# Nanobody mutations against a pear L-dopachrome isomerase

Target, L-dopachrome isomerase from Pyrus ussuriensis x Pyrus communis: MPTFNLFTDVPVDGVVASDILKDATKAVSKIIGKPESYVMILLNRTLPIASACTEEPAVYAELISIGSIGPGVNEKLSSTIAEVLETKLSIDSSRSYIKFYDVERSFFGFNGSTF

Starting nanobody: DVQLVESGGGLVQAGGSLRVSCAASGRIFDIARMGWFRQAPGKEREFVAAIGWILDYTYYADSVKGRFTISRDSAKNTVYLQMNSLKPEDTAVYYCAAQDFRNSRGAGNEELYSYWGQGTQVTVSS

A model of the two together, with the target as the first chain:
Amino acid sequence: MPTFNLFTDVPVDGVVASDILKDATKAVSKIIGKPESYVMILLNRTLPIASACTEEPAVYAELISIGSIGPGVNEKLSSTIAEVLETKLSIDSSRSYIKFYDVERSFFGFNGSTF
Amino acid sequence: DVQLVESGGGLVQAGGSLRVSCAASGRIFDIARMGWFRQAPGKEREFVAAIGWILDYTYYADSVKGRFTISRDSAKNTVYLQMNSLKPEDTAVYYCAAQDFRNSRGAGNEELYSYWGQGTQVTVSS
């Protein structure tokens, strides 16, 4: 149910992409406190991005969760994901943005129904 | 509200090994990274190594890469610095330090570390 949608202009090869998916899943699971089996990570790579009037490496991301997020948790998520992106993709954290969405169960569809 | 306690310092001959430890207590869930800084007499305190608290990403100063290994035991909330191939220039007081998530940019930037231990002396004789 936690869904993390990443968008970057960095061309990311399959091995590095797999590493990011693994580490992001682990980070979201540990910080939000839900099993890894409940986590979905999407990595959209090699997209044109302009930020601060440059096309230097950047990330925009969205984290959608049914509860279990808030100011303290969001700080941990932002910090830890920035660490993953700097380590794996050499993206400066000042060019990484995450929007957090706390959604109601009825606004999240799964298995032909809602949560 | 995080307390850090170092142990394991001492005197060792050049080429020898030593392991220092740092135990964290208190609000440990606020910790983003833990690490080690060192200060030799008459010199500024410098970064040595750090390890992430959520993910085990490691960071090393160039002067210690290949010789020092940072690790942690999450069950004991403890970070270890294994120092091998020690040189006289490694002689310093080694401080354990922690960043919280509010100030977690730059693993090597000492101004972003909010919690500090009292330090442990490491002396490497020729």
């Amino acid at each position: 149910m936690p869904t993390f949608n990443l968008f970057t202009d960095v061309p990311v090869d399959g091995v590095v992409a797999s590493d990011i998916l693994k580490d992001a899943t682990k980070a979201v699971s540990k910080i939000i406190g839900k099993p890894e089996s409940y986590v979905m990570i999407l990595l959209n790579r090699t997209l044109p991005i302009a930020s601060a009037c440059t096309e230097e490496p950047a990330v925009y991301a969205e984290l959608i969760s049914i509860g279990s997020i808030g100011p303290g948790v969001n700080e941990k998520l932002s910090s830890t994901i920035a660490e993953v992106l700097e380590t794996k993709l050499s993206i400066d954290s000042s060019r990484s943005y995450i929007k957090f969405y706390d959604v109601e169960r009825s606004f999240f569809g799964f298995n032909g129904s809602t949560f | 509200d995080v307390q850090l306690v170092e142990s394991g310092g001492g005197l060792v001959q050049a080429g020898g090994s030593l392991r220092v430890s740092c135990a964290a207590s208190g609000r440990i869930f606020d910790i983003a990274r833990m690490g080690w800084f060192r200060q030799a007499p008459g010199k500024e305190r410098e970064f040595v190594a750090a390890i992430g608290w959520i993910l085990d990403y490691t960071y090393y100063a160039d002067s210690v890469k290949g010789r020092f290994t940072i690790s942690r035991d999450s069950a004991k909330n403890t970070v270890y610095l294994q120092m091998n191939s020690l040189k006289p220039e490694d002689t310093a007081v080694y401080y354990c330090a922690a960043q919280d998530f509010r100030n977690s940019r730059g693993a090597g930037n000492e101004e972003l570390y909010s919690y500090w231990g009292q330090g442990t002396q490491v002396t490497v004789s020729s």

The site is largely helical. On the target, A27, I31, T80 and V84 offer nonpolar surface among the charged D23, K26, K30, E75, K76 and E83. All mutations are in the nanobody, numbered sequentially, and the parent sequence is the best design so far. Structures and outcomes alike come from computation, with nothing measured at the bench.

## Design 1

What follows from F to L at position 29 (CDR1), with Y to F at 57 and Y to V at 59 (CDR2)?

Result: The calculation strongly disfavors the set and finds no reliable binding arrangement. The parent tyrosines hydrogen-bond to target D23 and E83, so removing their hydroxyls may contribute.

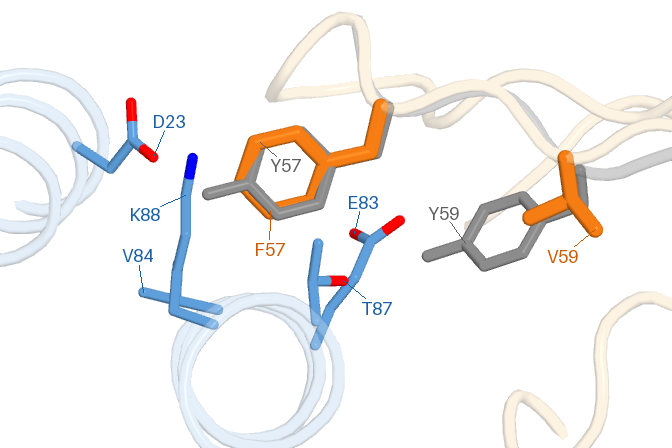
Y to F at 57 and Y to V at 59 near target D23 and E83, with old side chains gray, new ones orange and target residues blue. Here and below, any dashes link polar atoms that lie close in one sampled model; a bond that most other predictions lack is treated as absent in the text.

## Design 2

How does G to D at position 52 fare with I to W at 54 (CDR2) and F to N at 101 (CDR3)?

Result: A large loss is predicted, with no dependable pose. In the parent, I54 rests against target A27, K30, I31 and T80, where tryptophan may not fit. An acid at 52 could also repel target E83.

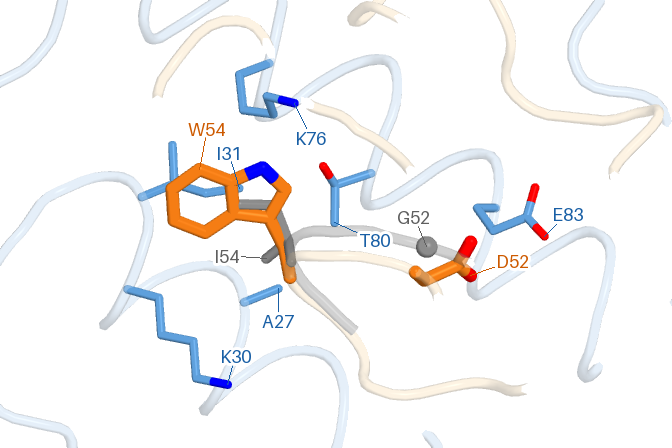
I to W at 54 and G to D at 52 near target I31, T80 and E83.

## Design 3

What about L to Y at position 55 (CDR2), Y to F at 57 and F to W at 101?

Result: These are predicted to be very damaging, and the pose is uncertain. Parent L55 nestles against target K26, A27 and T80, and F101 against K76 and S79. Larger rings may crowd either patch.

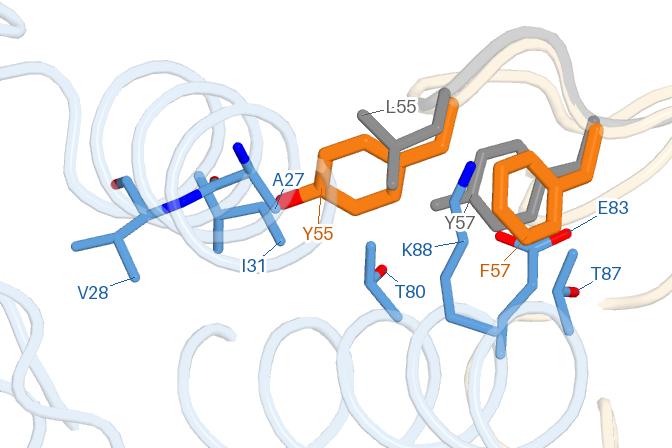
L to Y at 55 and Y to F at 57, overlaid on the parent pose near target A27, T80 and E83.

## Design 4

What happens with I to F at position 54 and F to E at 101?

Result: The pair is predicted to destabilize the complex greatly. No trustworthy pose emerges, but possible causes are added bulk beside target I31 and a charge replacing the ring against target K76 and S79.

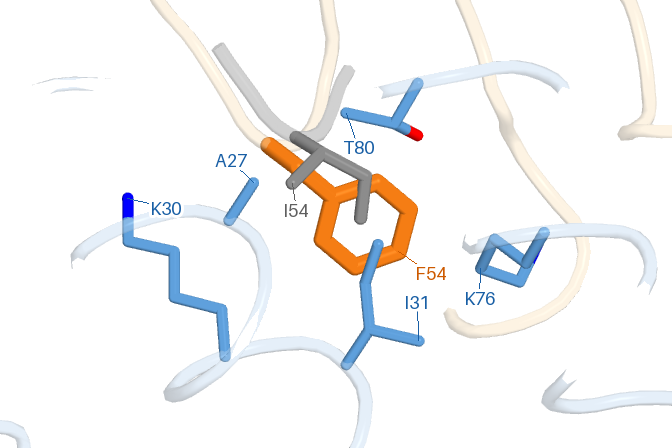
I to F at 54 near target A27, K30 and I31.

## Design 5

What is the effect of D to Q at position 30 (CDR1), I to H at 54 and L to Y at 55?

Result: The predicted loss is large, and the nanobody cannot be placed reliably. Parent D30 only grazes target K76, so suspicion falls more on the polar rings replacing two aliphatic contact residues.

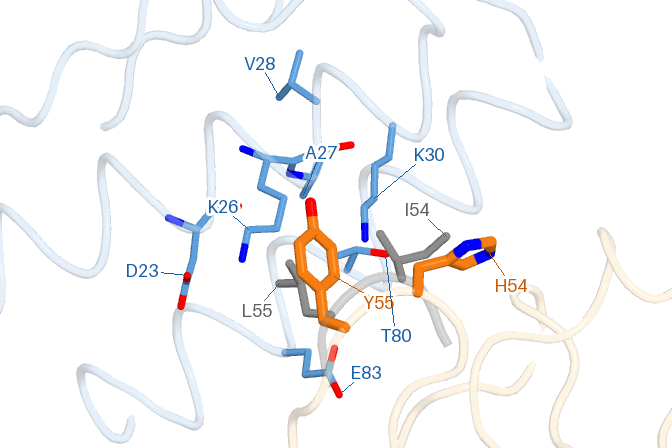
L to Y at 55 and I to H at 54, overlaid on the parent pose near target K26, A27 and T80.

## Design 6

How do R to K at position 33 (CDR1) and I to Y at 54 perform?

Result: They are heavily disfavored by the calculation, with the pose unresolved. Parent R33 forms a salt bridge with target E83. Lysine keeps the charge with less reach, while tyrosine may overfill position 54.

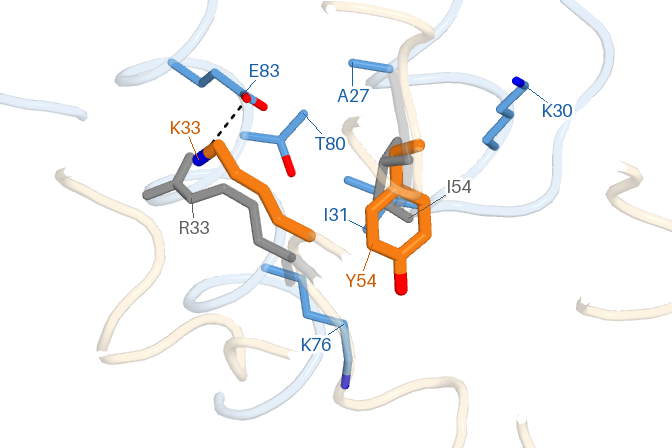
I to Y at 54 and R to K at 33 near target I31, T80 and E83.

## Design 7

What comes of F to D at position 29 and S to A at 104 (CDR3)?

Result: The pair is predicted to be advantageous and becomes the parent sequence. Position 29 keeps its backbone hydrogen bond to target K76, whose charge may suit aspartate. A104 gives up a hydrogen bond to target S79, while nanobody R102 gains contact with target E75. Neither mutation can be credited alone.

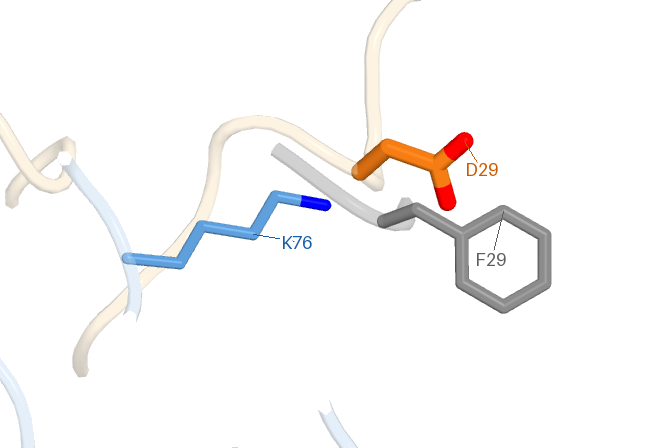
F to D at 29 beside target K76.

## Design 8

How does D to V at position 29 fare with F to Y at 101?

Result: The calculation disfavors them. V29 loses the backbone hydrogen bond to target K76. Y101 still lies against target K76 and S79 but loses contact with E75. Either change could be responsible.

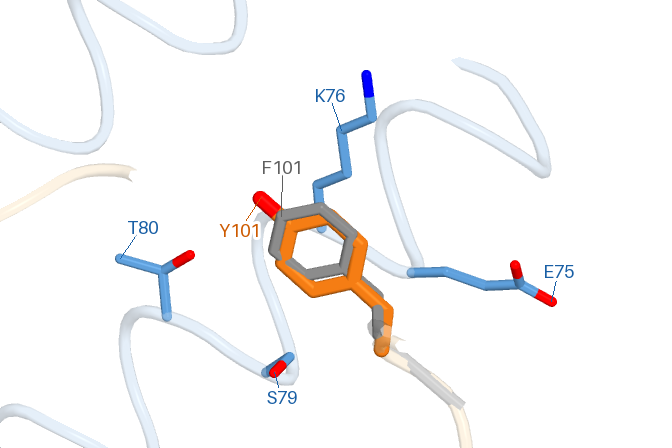
F to Y at 101 near target E75, K76 and S79.

## Design 9

What about R to Y at position 33, G to N at 52 and L to M at 55?

Result: This is a predicted loss. Y33 trades the salt bridge with target E83 for a hydrogen bond and packing, plausibly a poor exchange. N52 only brushes E83. M55 extends its contacts to target D23 and V84, but the set still falls short.

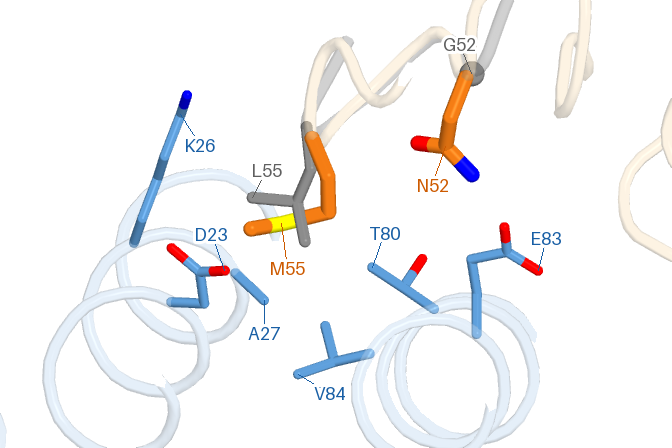
L to M at 55 and G to N at 52 near target D23, E83 and V84.

## Design 10

What follows from I to T at position 28 (CDR1), D to G at 56 (CDR2) and A to P at 107 (CDR3)?

Result: The set is favored by the calculation and carried forward. None of these positions touches the target consistently, before or after, so contacts do not explain the gain. Loop shape might.

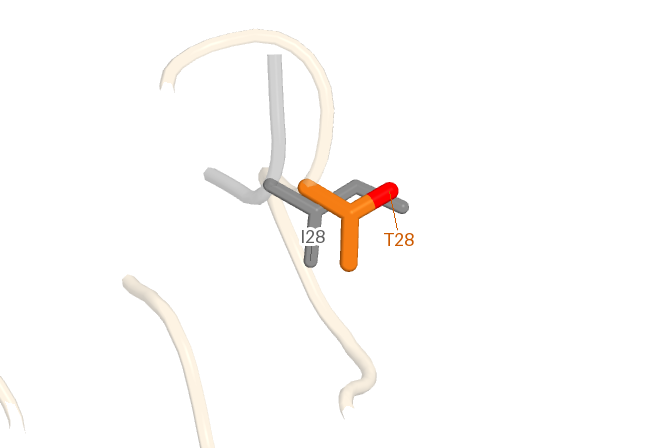
I to T at 28, with no target residue close enough to draw.

## Design 11

What happens with G to S at position 52 and W to L at 53 (CDR2)?

Result: The pair is predicted to stabilize the complex and joins the parent sequence. Where glycine hardly reaches target E83, serine hydrogen-bonds to it. That bond is a plausible cause, though not isolated from the mutation at 53, where neither residue makes lasting target contact.

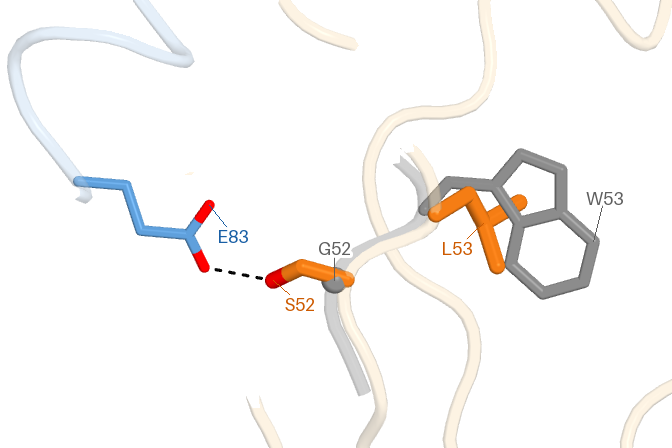
G to S at 52 and W to L at 53 near target E83.

## Design 12

How do G to P at position 108 and E to A at 111 (both CDR3) perform?

Result: They are predicted to be tolerated, with little change, and are not kept. Neither position engages the target steadily in either design.

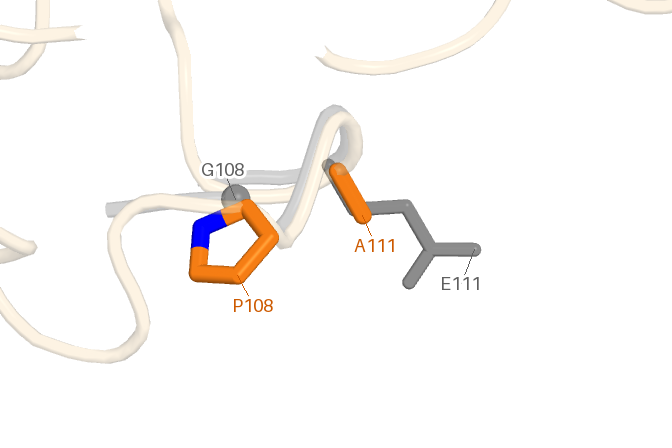
G to P at 108 and E to A at 111, with no target residue close enough to draw.

## Design 13

What is the effect of Y to K at position 57 and R to Q at 102 (CDR3)?

Result: A large loss is predicted. Y57 hydrogen-bonds to target D23 and lies across D23, E83, V84 and T87, whereas lysine only skims E83 and T87. Losing the ring probably outweighs Q102's new hydrogen bond to target E75 and nanobody F101's added contact there.

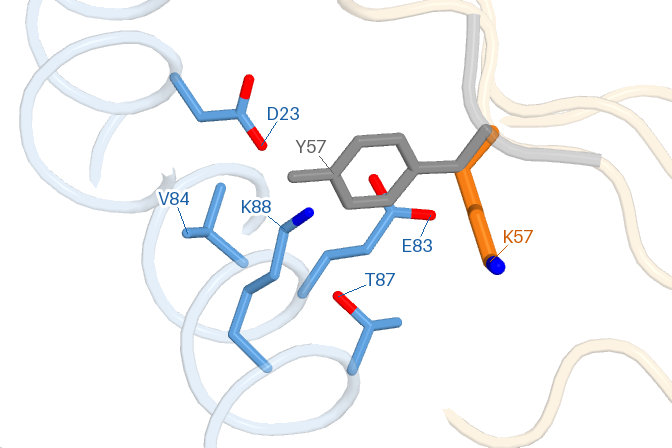
Y to K at 57 near target D23, E83, V84 and T87.

## Design 14

What comes of D to Y at position 29 and I to Y at 54?

Result: The calculation strongly disfavors the pair. Both backbone hydrogen bonds survive, from 29 to target K76 and from 54 to target K30. However, Y54 loses isoleucine's contact with target T80, suggesting a poorer fit, and Y29 removes a negative charge near K76.

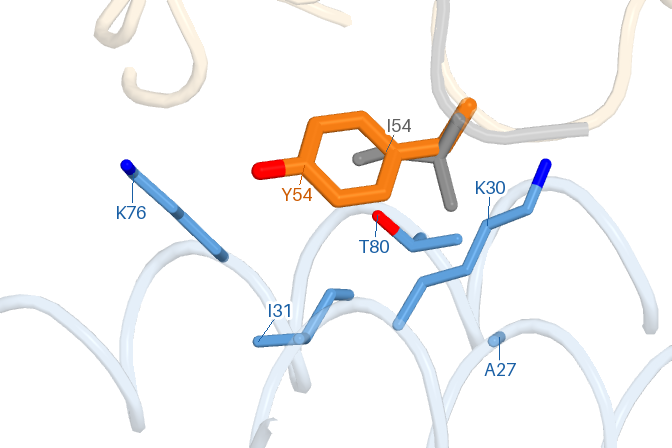
I to Y at 54 near target K30, I31 and T80.

## Design 15

How does S to E at position 52 fare with F to N at 101?

Result: This is predicted to be severely damaging. E52 replaces a hydrogen bond to target E83 with a close approach of like charges, probably repulsive. N101 keeps contact with target K76 but exchanges S79 for E75. Nanobody L55 also reaches target D23, without rescuing the design.

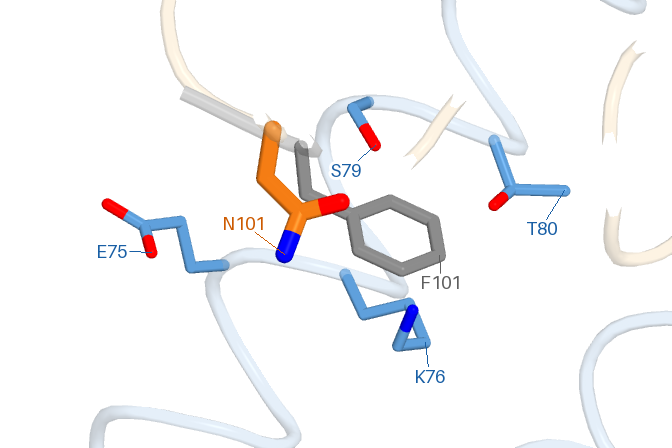
F to N at 101 near target E75, K76 and S79.

## Design 16

What about D to E at position 29 and D to A at 30?

Result: The predicted effect is about neutral, so the parent sequence stays. E29 preserves the charge and the backbone hydrogen bond to target K76. A30 gives up only a marginal contact with that lysine.

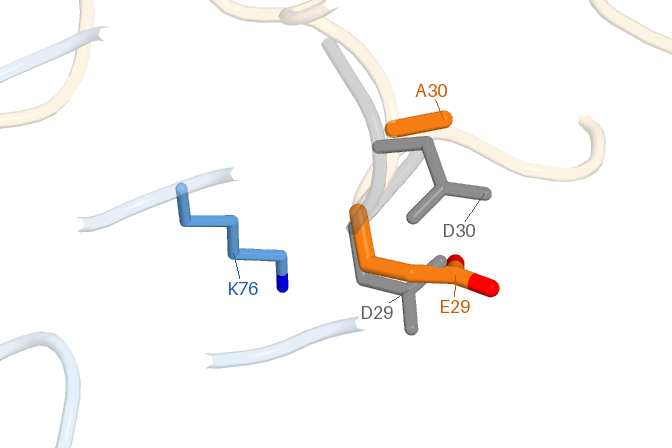
D to E at 29 and D to A at 30 near target K76.

## Design 17

What happens with D to E at position 30 and L to Y at 55?

Result: A large predicted loss follows, with no credible pose. Position 30 only grazes target K76 in the parent and accepts alanine in design 16, so tyrosine crowding target K26, A27 and T80 is the likelier cause.

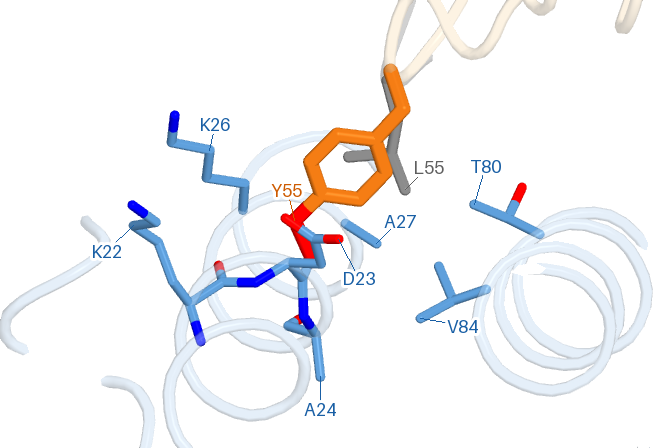
L to Y at 55 near target K26, A27 and T80.

## What the target wants

Design 11 is the best overall, combining the mutations of designs 7, 10 and 11. The calculation favors it greatly over the start and models its interface confidently.

Final nanobody: DVQLVESGGGLVQAGGSLRVSCAASGRTDDIARMGWFRQAPGKEREFVAAISLILGYTYYADSVKGRFTISRDSAKNTVYLQMNSLKPEDTAVYYCAAQDFRNARGPGNEELYSYWGQGTQVTVSS

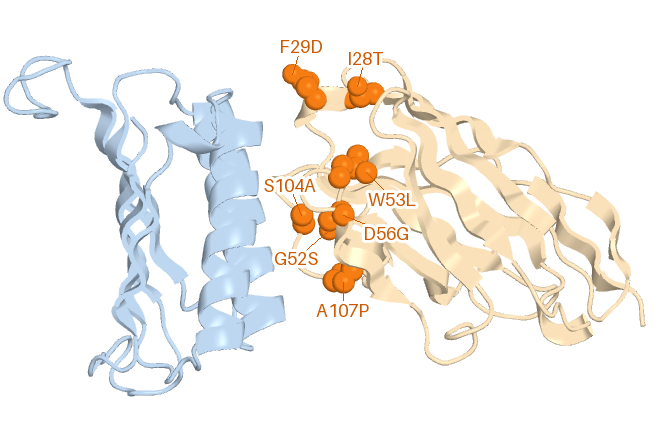
The final complex, with the target pale blue, the nanobody pale orange and side chains that differ from the start as orange spheres.

The predictions favor a nanobody with aliphatic I54 and L55 against the target patch around A27, I31 and T80, and Y57 spanning target D23, E83, V84 and T87. They favor surrounding target E83 with the positive charge of R33 and the hydroxyls of S52 and Y59. Near target K76, they favor an acidic residue at 29 and phenylalanine at 101, with nanobody R102 against target E75.

They disfavor designs with rings at 54 or 55, an acid at 52, or replacements for R33, Y57 or F101. Because every design combines mutations, these preferences for single positions remain inferences.